# Side-chain swaps in a nanobody against cytochrome c551

The target was cytochrome c551 from *Alicyclobacillus*.

Target sequence: MGVGRGLRAGLLLWGTAAGFALCTGCGTQPGAGITNADRSGRFAEAVQLYQNGCNSCHGNDLEGGVGPSLAHVGSKLSEAEIARRIAEGGGPMPAYGPGGQAILSPSQINLLAAWLATKK

Starting nanobody, numbered sequentially along the chain: QVQLQESGGGLVQAGGSLRLSCAASEHTSSTIIVGWFRQAPGKEREFVAAINLRRGSTYYADSVKGRFTISRDNAKRTQYLQMSSLKPEDTAVYYCAALVLGPRGGSEILEMYWGQGTQVTVSS

The predicted pose of the binder on its target:
């Protein structure tokens, strides 16, 4: 008398289908927004410059508005490209180099570009 | 290093004209904006005119619009400021300037180079 019943393994897909954590990737992105480290570190002046004029178009926390979001601009443009765009402007964006609406020094533009380049 | 040399300053009667020239000492293919600033005695240096080299667009301070014209000869690396209808309040040291997208790496992306200045005196 043997009661050895072979069992068929039919359950292979148990682990991954419960992964309907569908919104886990929606709420947080590295480099999004203006951080406390930004406000208190070497970029503190860049944040102050940003909050004096750039935020009217790009949002109080880099989220965008009339202008595009800058929350991930460092993934799209190099530091040099960001600096050039701030200096020259383009389309609806004002120029901030010589001849701009509110001329920033090269060191101020460079600091802004270095800070924004960290936003990946 | 870019060196800038102004010339053409001097004494002129009110209503008169002057042309300033600015020559660059070397090739500056990374130069993005060139222009002029001025400083009157006891005042801060102020913007006068600029030209964007990529787009060719020109910019003027409100106080000089319609009287001053900036131009450039790319082949000679020379920019000009034609000043007309001069007023005593245009009296200043005029500085040529160049904004350069620097080859020095990421930490010094933009640099401004200045000439030594040329005196313009407008007598009434």
């Amino acid at each position: 008398m043997g009661v050895g019943r072979g069992l068929r393994a039919g359950l292979l897909l148990w682990g991954t289908a419960a992964g309907f954590a569908l919104c886990t990737g929606c709420g947080t992105q590295p480099g999004a927004g203006i951080t406390n480290a930004d406000r208190s570190g070497r970029f503190a002046e860049a944040v102050q410059l940003y909050q004096n004029g750039c935020n009217s178009c790009h949002g109080n926390d880099l989220e965008g508005g009339v202008g595009p979001s800058l929350a991930h601009v460092g993934s799209k443009l190099s530091e040099a490209e960001i600096a050039r765009r701030i200096a020259e402007g383009g389309g609806p964006m004002p120029a901030y180099g010589p001849g701009g609406q509110a001329i920033l020094s090269p060191s101020q533009i460079n600091l802004l570009a270095a800070w924004l380049a960290t936003k990946k | 290093q870019v060196q800038l040399q102004e010339s053409g300053g001097g004494l002129v009667q009110a209503g008169g004209s002057l042309r300033l020239s600015c020559a660059a000492s070397e090739h500056t293919s990374s130069t993005i904006i060139v222009g002029w600033f001025r400083q009157a005695p006891g005042k801060e240096r102020e913007f006068v005119a600029a030209i964007n080299l990529r787009r060719g667009s020109t910019y003027y301070a409100d106080s000089v619009k319609g009287r001053f014209t900036i131009s450039r000869d790319n082949a000679k690396r020379t920019q000009y400021l034609q000043m007309s209808s001069l007023k005593p309040e245009d009296t200043a040291v005029y500085y040529c300037a160049a904004l350069v997208l620097g080859p020095r790496g990421g930490s010094e992306i933009l640099e401004m180079y200045w000439g030594q200045g040329t005196q313009v005196t407008v007598s009434s």

All structures and binding outcomes were computed predictions, not measurements.

## Y59->G/L99->R

Y59->G/L99->R was predicted to be highly unfavorable for binding relative to the starting nanobody, the first working design. Binder Y59 had rested on target G99, and binder L99 on target P106. The variant could not be placed reliably, perhaps because it lost a ring in CDR2 and brought a CDR3 charge against a nonpolar proline.

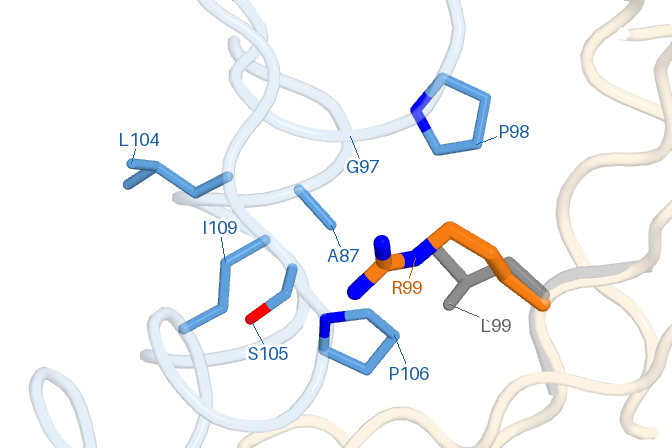
L99->R overlaid on the earlier pose near target P98 and P106, with the old side chain gray, the new orange and target residues blue. Each close-up shows one of several predicted models, with close polar atoms joined by dashes; the text goes by what most predictions agree on, which may be fewer bonds.

## A50->L/R55->P

With A50->L/R55->P, predicted binding came out weaker than for the working design. In CDR2, A50 had touched target P98, while R55 had formed a salt bridge with target E88 and hydrogen-bonded to its backbone. No dependable pose emerged, but proline can supply neither the charge nor the hydrogen-bond donor.

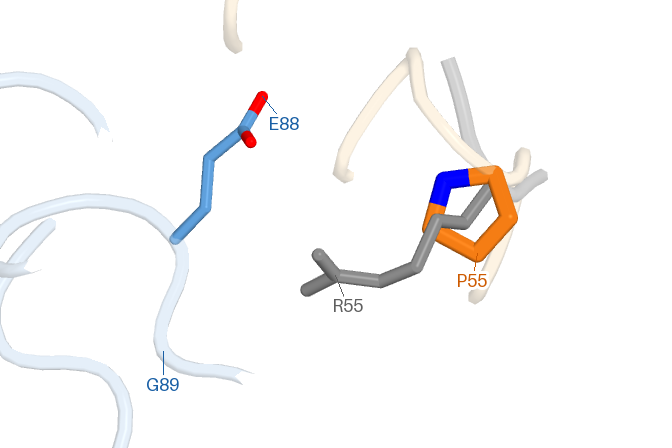
R55->P overlaid on the earlier pose beside target E88 and G89.

## I32->F/R55->V

Modelled binding by the I32->F/R55->V variant trailed that of the working design. I32 in CDR1 had lain against target R84, and the new contacts were uncertain. Losing the salt bridge from binder R55 to target E88 was again a plausible cost.

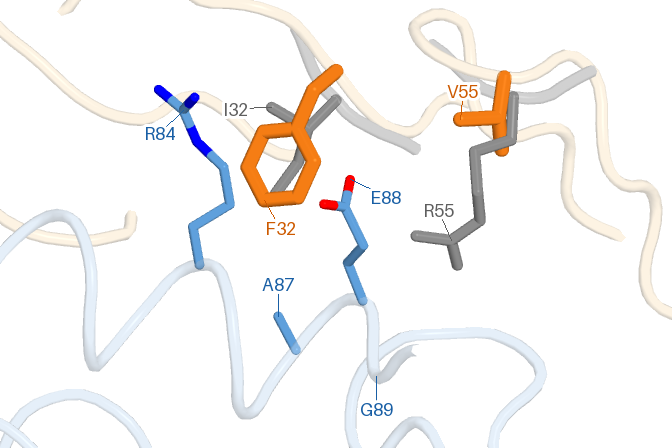
I32->F/R55->V near target R84, A87 and E88.

## R54->E/I109->F/L110->M

R54->E/I109->F/L110->M was computed to be strongly unfavorable for binding. R54 in CDR2 had paired with target E88, despite lying near the like-charged target R84. In CDR3, I109 had touched target N110, while L110 had nestled against target A83, P106 and I109, its backbone hydrogen-bonding to target N110. Without a credible pose, repulsion from target E88 could not be distinguished from disturbed CDR3 packing.

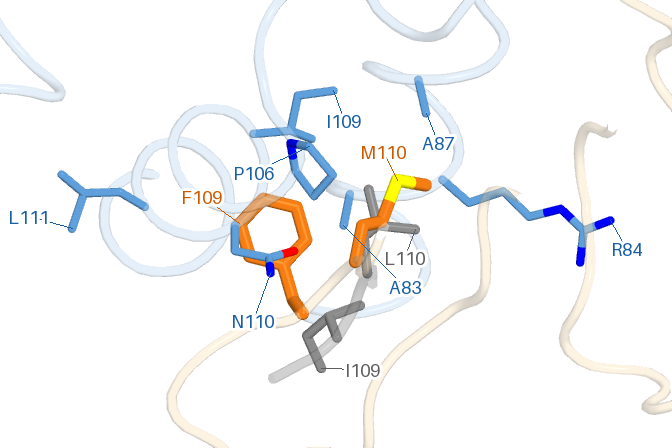
I109->F/L110->M superposed on the earlier pose near target A83, I109 and N110.

## A50->L/Y59->W

With A50->L/Y59->W, expected binding was far weaker than for the working design. The original CDR2 residues had met target P98 and G99. Both replacements were larger and may have crowded this loop, although their placement remained unresolved.

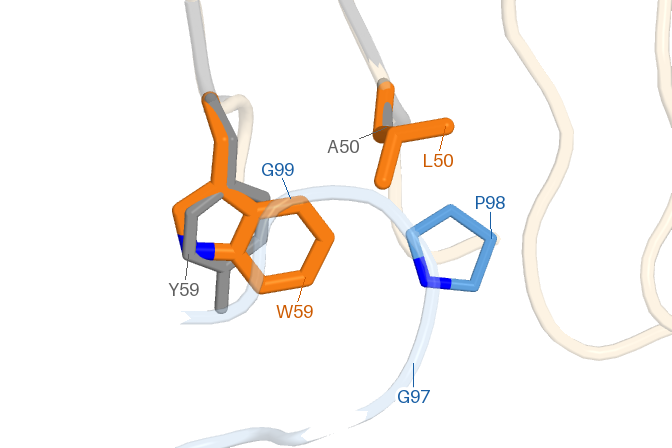
A50->L/Y59->W overlaid on the earlier pose at target G97, P98 and G99.

## R54->Y/L99->S

Predicted binding by the R54->Y/L99->S variant fell far behind that of the working design. No trustworthy complex was obtained. Tyrosine could not reproduce the salt bridge to target E88, and small, polar serine probably covered target P106 less well than leucine.

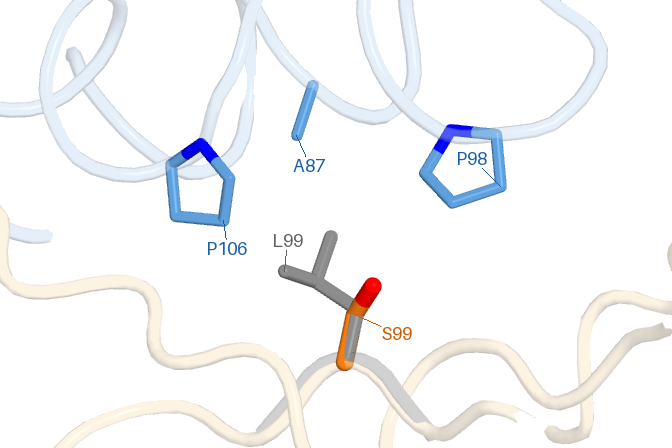
L99->S superposed on the earlier pose near target A87, P98 and P106.

## I32->T/R54->N/L110->M

I32->T/R54->N/L110->M was modelled as very unfavorable for binding. The swaps altered residues that had contacted target R84, E88 and the nonpolar patch around A83. The pose was uncertain, and lost charge or poorer hydrophobic fit could each have contributed.

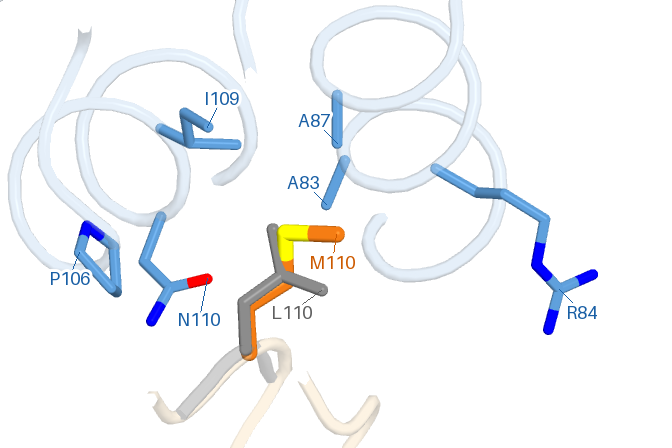
L110->M near target A83, P106, I109 and N110.

## L101->P/G106->A/L110->H

With L101->P/G106->A/L110->H, computed binding came out much weaker than for the working design. Within CDR3, L101 had leaned on target R84, L110 had covered the nonpolar patch, and G106 had lacked a consistent partner. The variant had no reliable pose. Proline and alanine may have restricted the loop, and histidine may have been too polar for the patch.

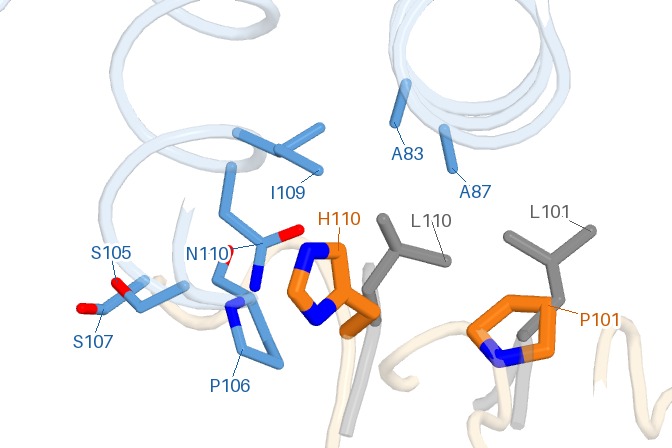
L101->P/L110->H overlaid on the earlier pose near target A83, P106 and I109.

## I32->V/Y59->S/I109->V

Predicted binding by the I32->V/Y59->S/I109->V variant far surpassed that of the working design, and all three swaps were carried forward. Binder V32 kept target R84 and added E88, while binder S59 and V109 still met target G99 and N110, respectively. Binder N52 gained contact with target E88, whereas binder F47 lost target I103 and binder A50 lost target P98. Smaller side chains may have let the nanobody seat better, but this design isolated none of them.

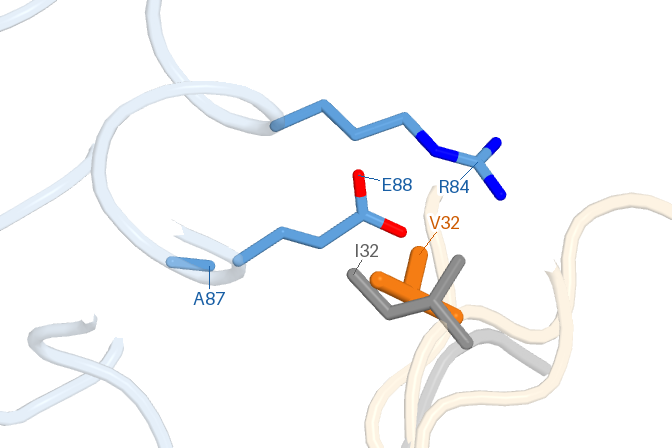
I32->V beside target R84, A87 and E88.

## R54->G/G102->V

R54->G/G102->V was favorable for predicted binding, and both swaps entered the working design. Binder G54 only grazed target E88, giving up the salt bridge but also the like-charge encounter with target R84. V102 in CDR3, like the glycine before it, had no persistent partner. Binder I33 reached target G97, and binder N52 gained a hydrogen bond to the backbone of target E88, while binder R55 lost one to that of target G89. Charge relief or loop rearrangement could have explained the gain.

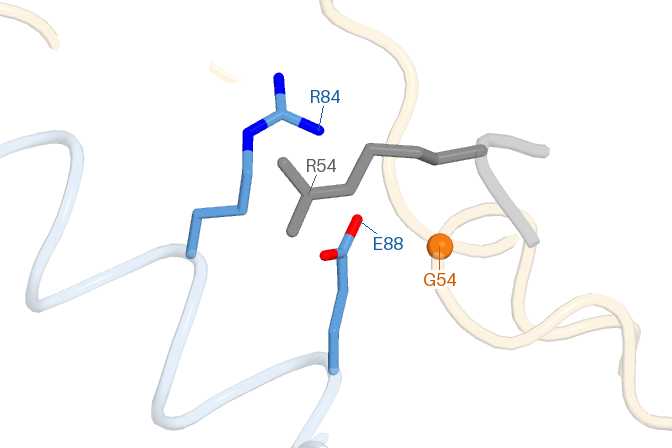
R54->G beside target R84 and E88.

## S29->A/L101->P

With S29->A/L101->P, modelled binding was far weaker than for the working design. S29 in CDR1 had only brushed target R84, whereas binder L101 had rested against it. No convincing pose resulted. Proline at 101 had now accompanied two large losses, suggesting that it distorted CDR3 or removed useful packing.

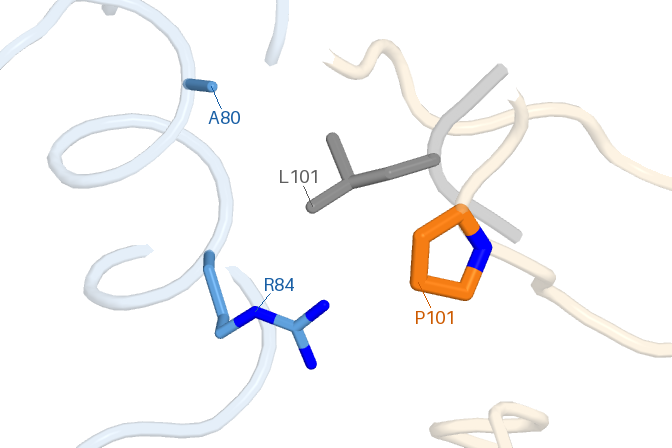
L101->P near target A80 and R84.

## V32->I/V109->I

Computed binding by the V32->I/V109->I variant resembled that of the working design, which kept its valines. The restored isoleucines met the same partners: target R84 and E88 for binder position 32, and target N110 for 109. This indifference to an extra carbon pointed to Y59->S as the likely source of the earlier large gain, although the background had since changed.

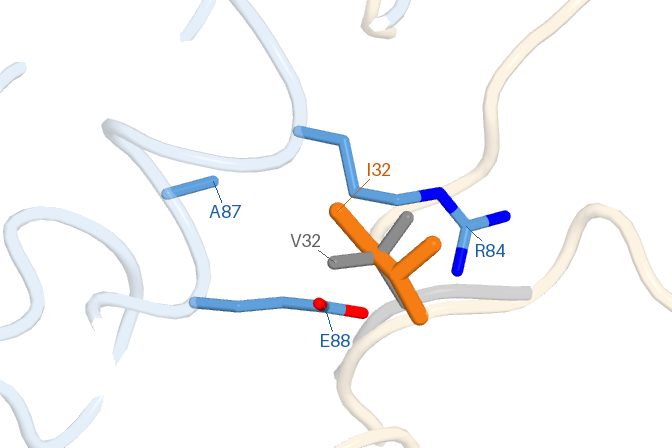
V32->I beside target R84, A87 and E88.

## L99->I/L110->G

L99->I/L110->G was predicted to be severely unfavorable for binding. The leucines had covered target P106, A83 and I109, but the variant adopted a different pose. Binder I99 lay against target P92 and P94, and binder G110 shared a backbone-to-backbone hydrogen bond with target G91. Removing the side chain at 110 plausibly released a hydrophobic anchor.

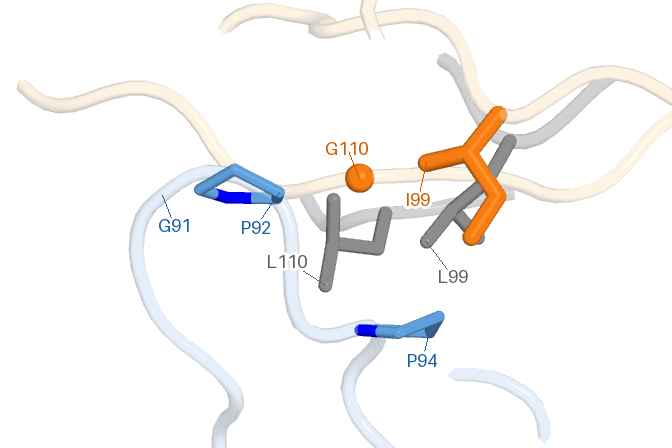
L99->I/L110->G near target G91, P92 and P94, with the old binder overlaid on the new pose.

## N52->F/L101->R

With N52->F/L101->R, expected binding came out much weaker than for the working design. N52 in CDR2 had hydrogen-bonded to the backbone of target E88, which a phenylalanine side chain cannot do. Arginine at binder position 101 may also have been repelled by target R84, the leucine's former partner. The pose was too uncertain to test either idea.

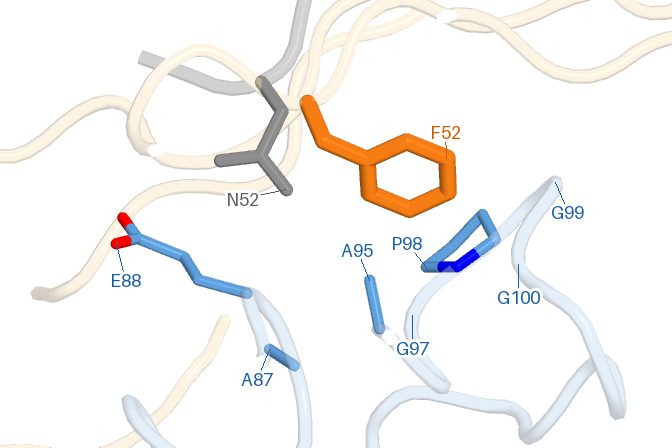
N52->F near target E88, A95, P98 and G99.

## V32->W/L110->N

Modelled binding by the V32->W/L110->N variant lagged far behind that of the working design. Its contacts could not be established. Tryptophan may have been too bulky for valine's place against target R84 and E88, and asparagine too polar for leucine's against target A83 and I109.

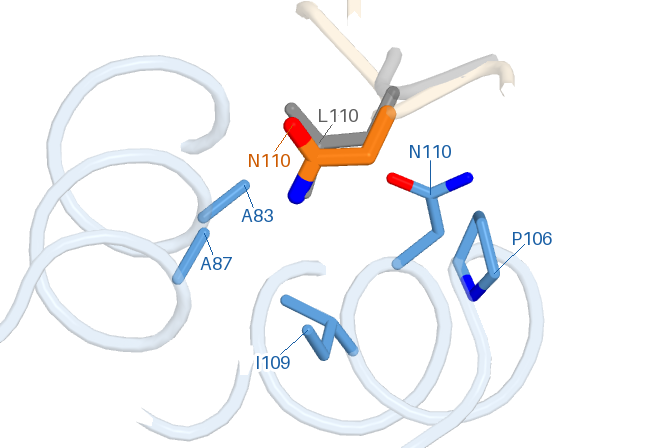
L110->N superposed on the earlier pose near target A83, I109 and N110.

## N52->Y/G54->R

N52->Y/G54->R was computed to be favorable for binding, and both swaps were retained. Binder Y52 lay against target E88 and A95, exchanging asparagine's hydrogen bond for bonds to the backbone of target P98 and G99. Its hydroxyl, absent from phenylalanine, may have suited this loop.

The restored binder R54 again pressed near the like-charged target R84, but now formed a salt bridge with target E81 and bonded through its own backbone to target E88. Binder I33 gained target A87 and E88, and framework F47 gained target P98. Since both removing and restoring R54 accompanied improvements, its value probably depended on its neighbors.

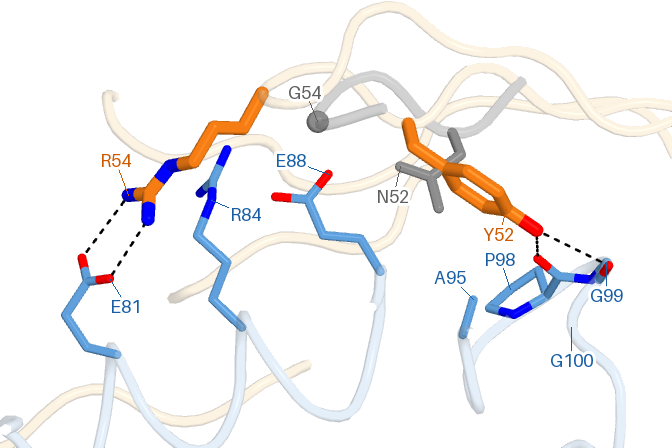
N52->Y/G54->R among target E81, R84, E88, A95, P98 and G99.

## The final design and the target's preferences

The best design carried I32->V/N52->Y/Y59->S/G102->V/I109->V and was predicted, in a confidently modelled complex, to bind far better than the starting nanobody.

Final sequence: QVQLQESGGGLVQAGGSLRLSCAASEHTSSTVIVGWFRQAPGKEREFVAAIYLRRGSTSYADSVKGRFTISRDNAKRTQYLQMSSLKPEDTAVYYCAALVLVPRGGSEVLEMYWGQGTQVTVSS

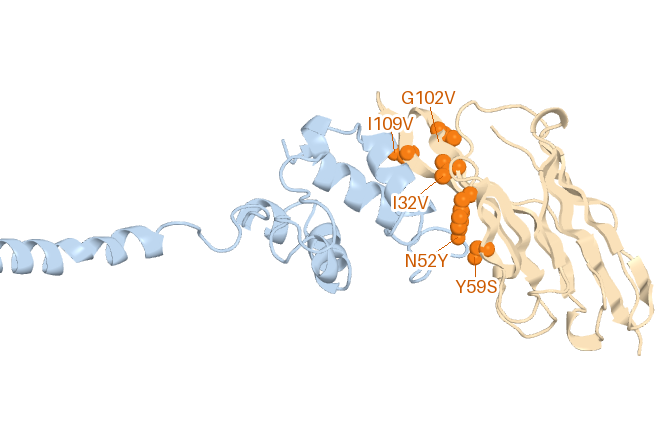
The final complex, with the target pale blue, the binder pale orange and side chains differing from the start as orange spheres.

The predictions favored hydrophobic coverage by CDR3, with L99 on target P106, L101 on target A80, and L110 on target A83 and I109. Binder I33, F37, F47 and M112 gathered around target P98. In CDR2, they favored hydrogen-bonding residues: tyrosine at 52 and a small serine at 59 for the backbone around target G99, and arginine at 55 for that of target E88. Alongside Y52, binder R54 found a charge partner in target E81. Valine and isoleucine served about equally at binder positions 32 and 109.

The predictions disfavored designs that replaced binder L99, L101, L110 or R55, enlarged A50 to leucine, or placed an aromatic residue at 32, phenylalanine at 52, or glycine or tryptophan at 59. Because every design combined swaps, these preferences for individual positions remained inferences.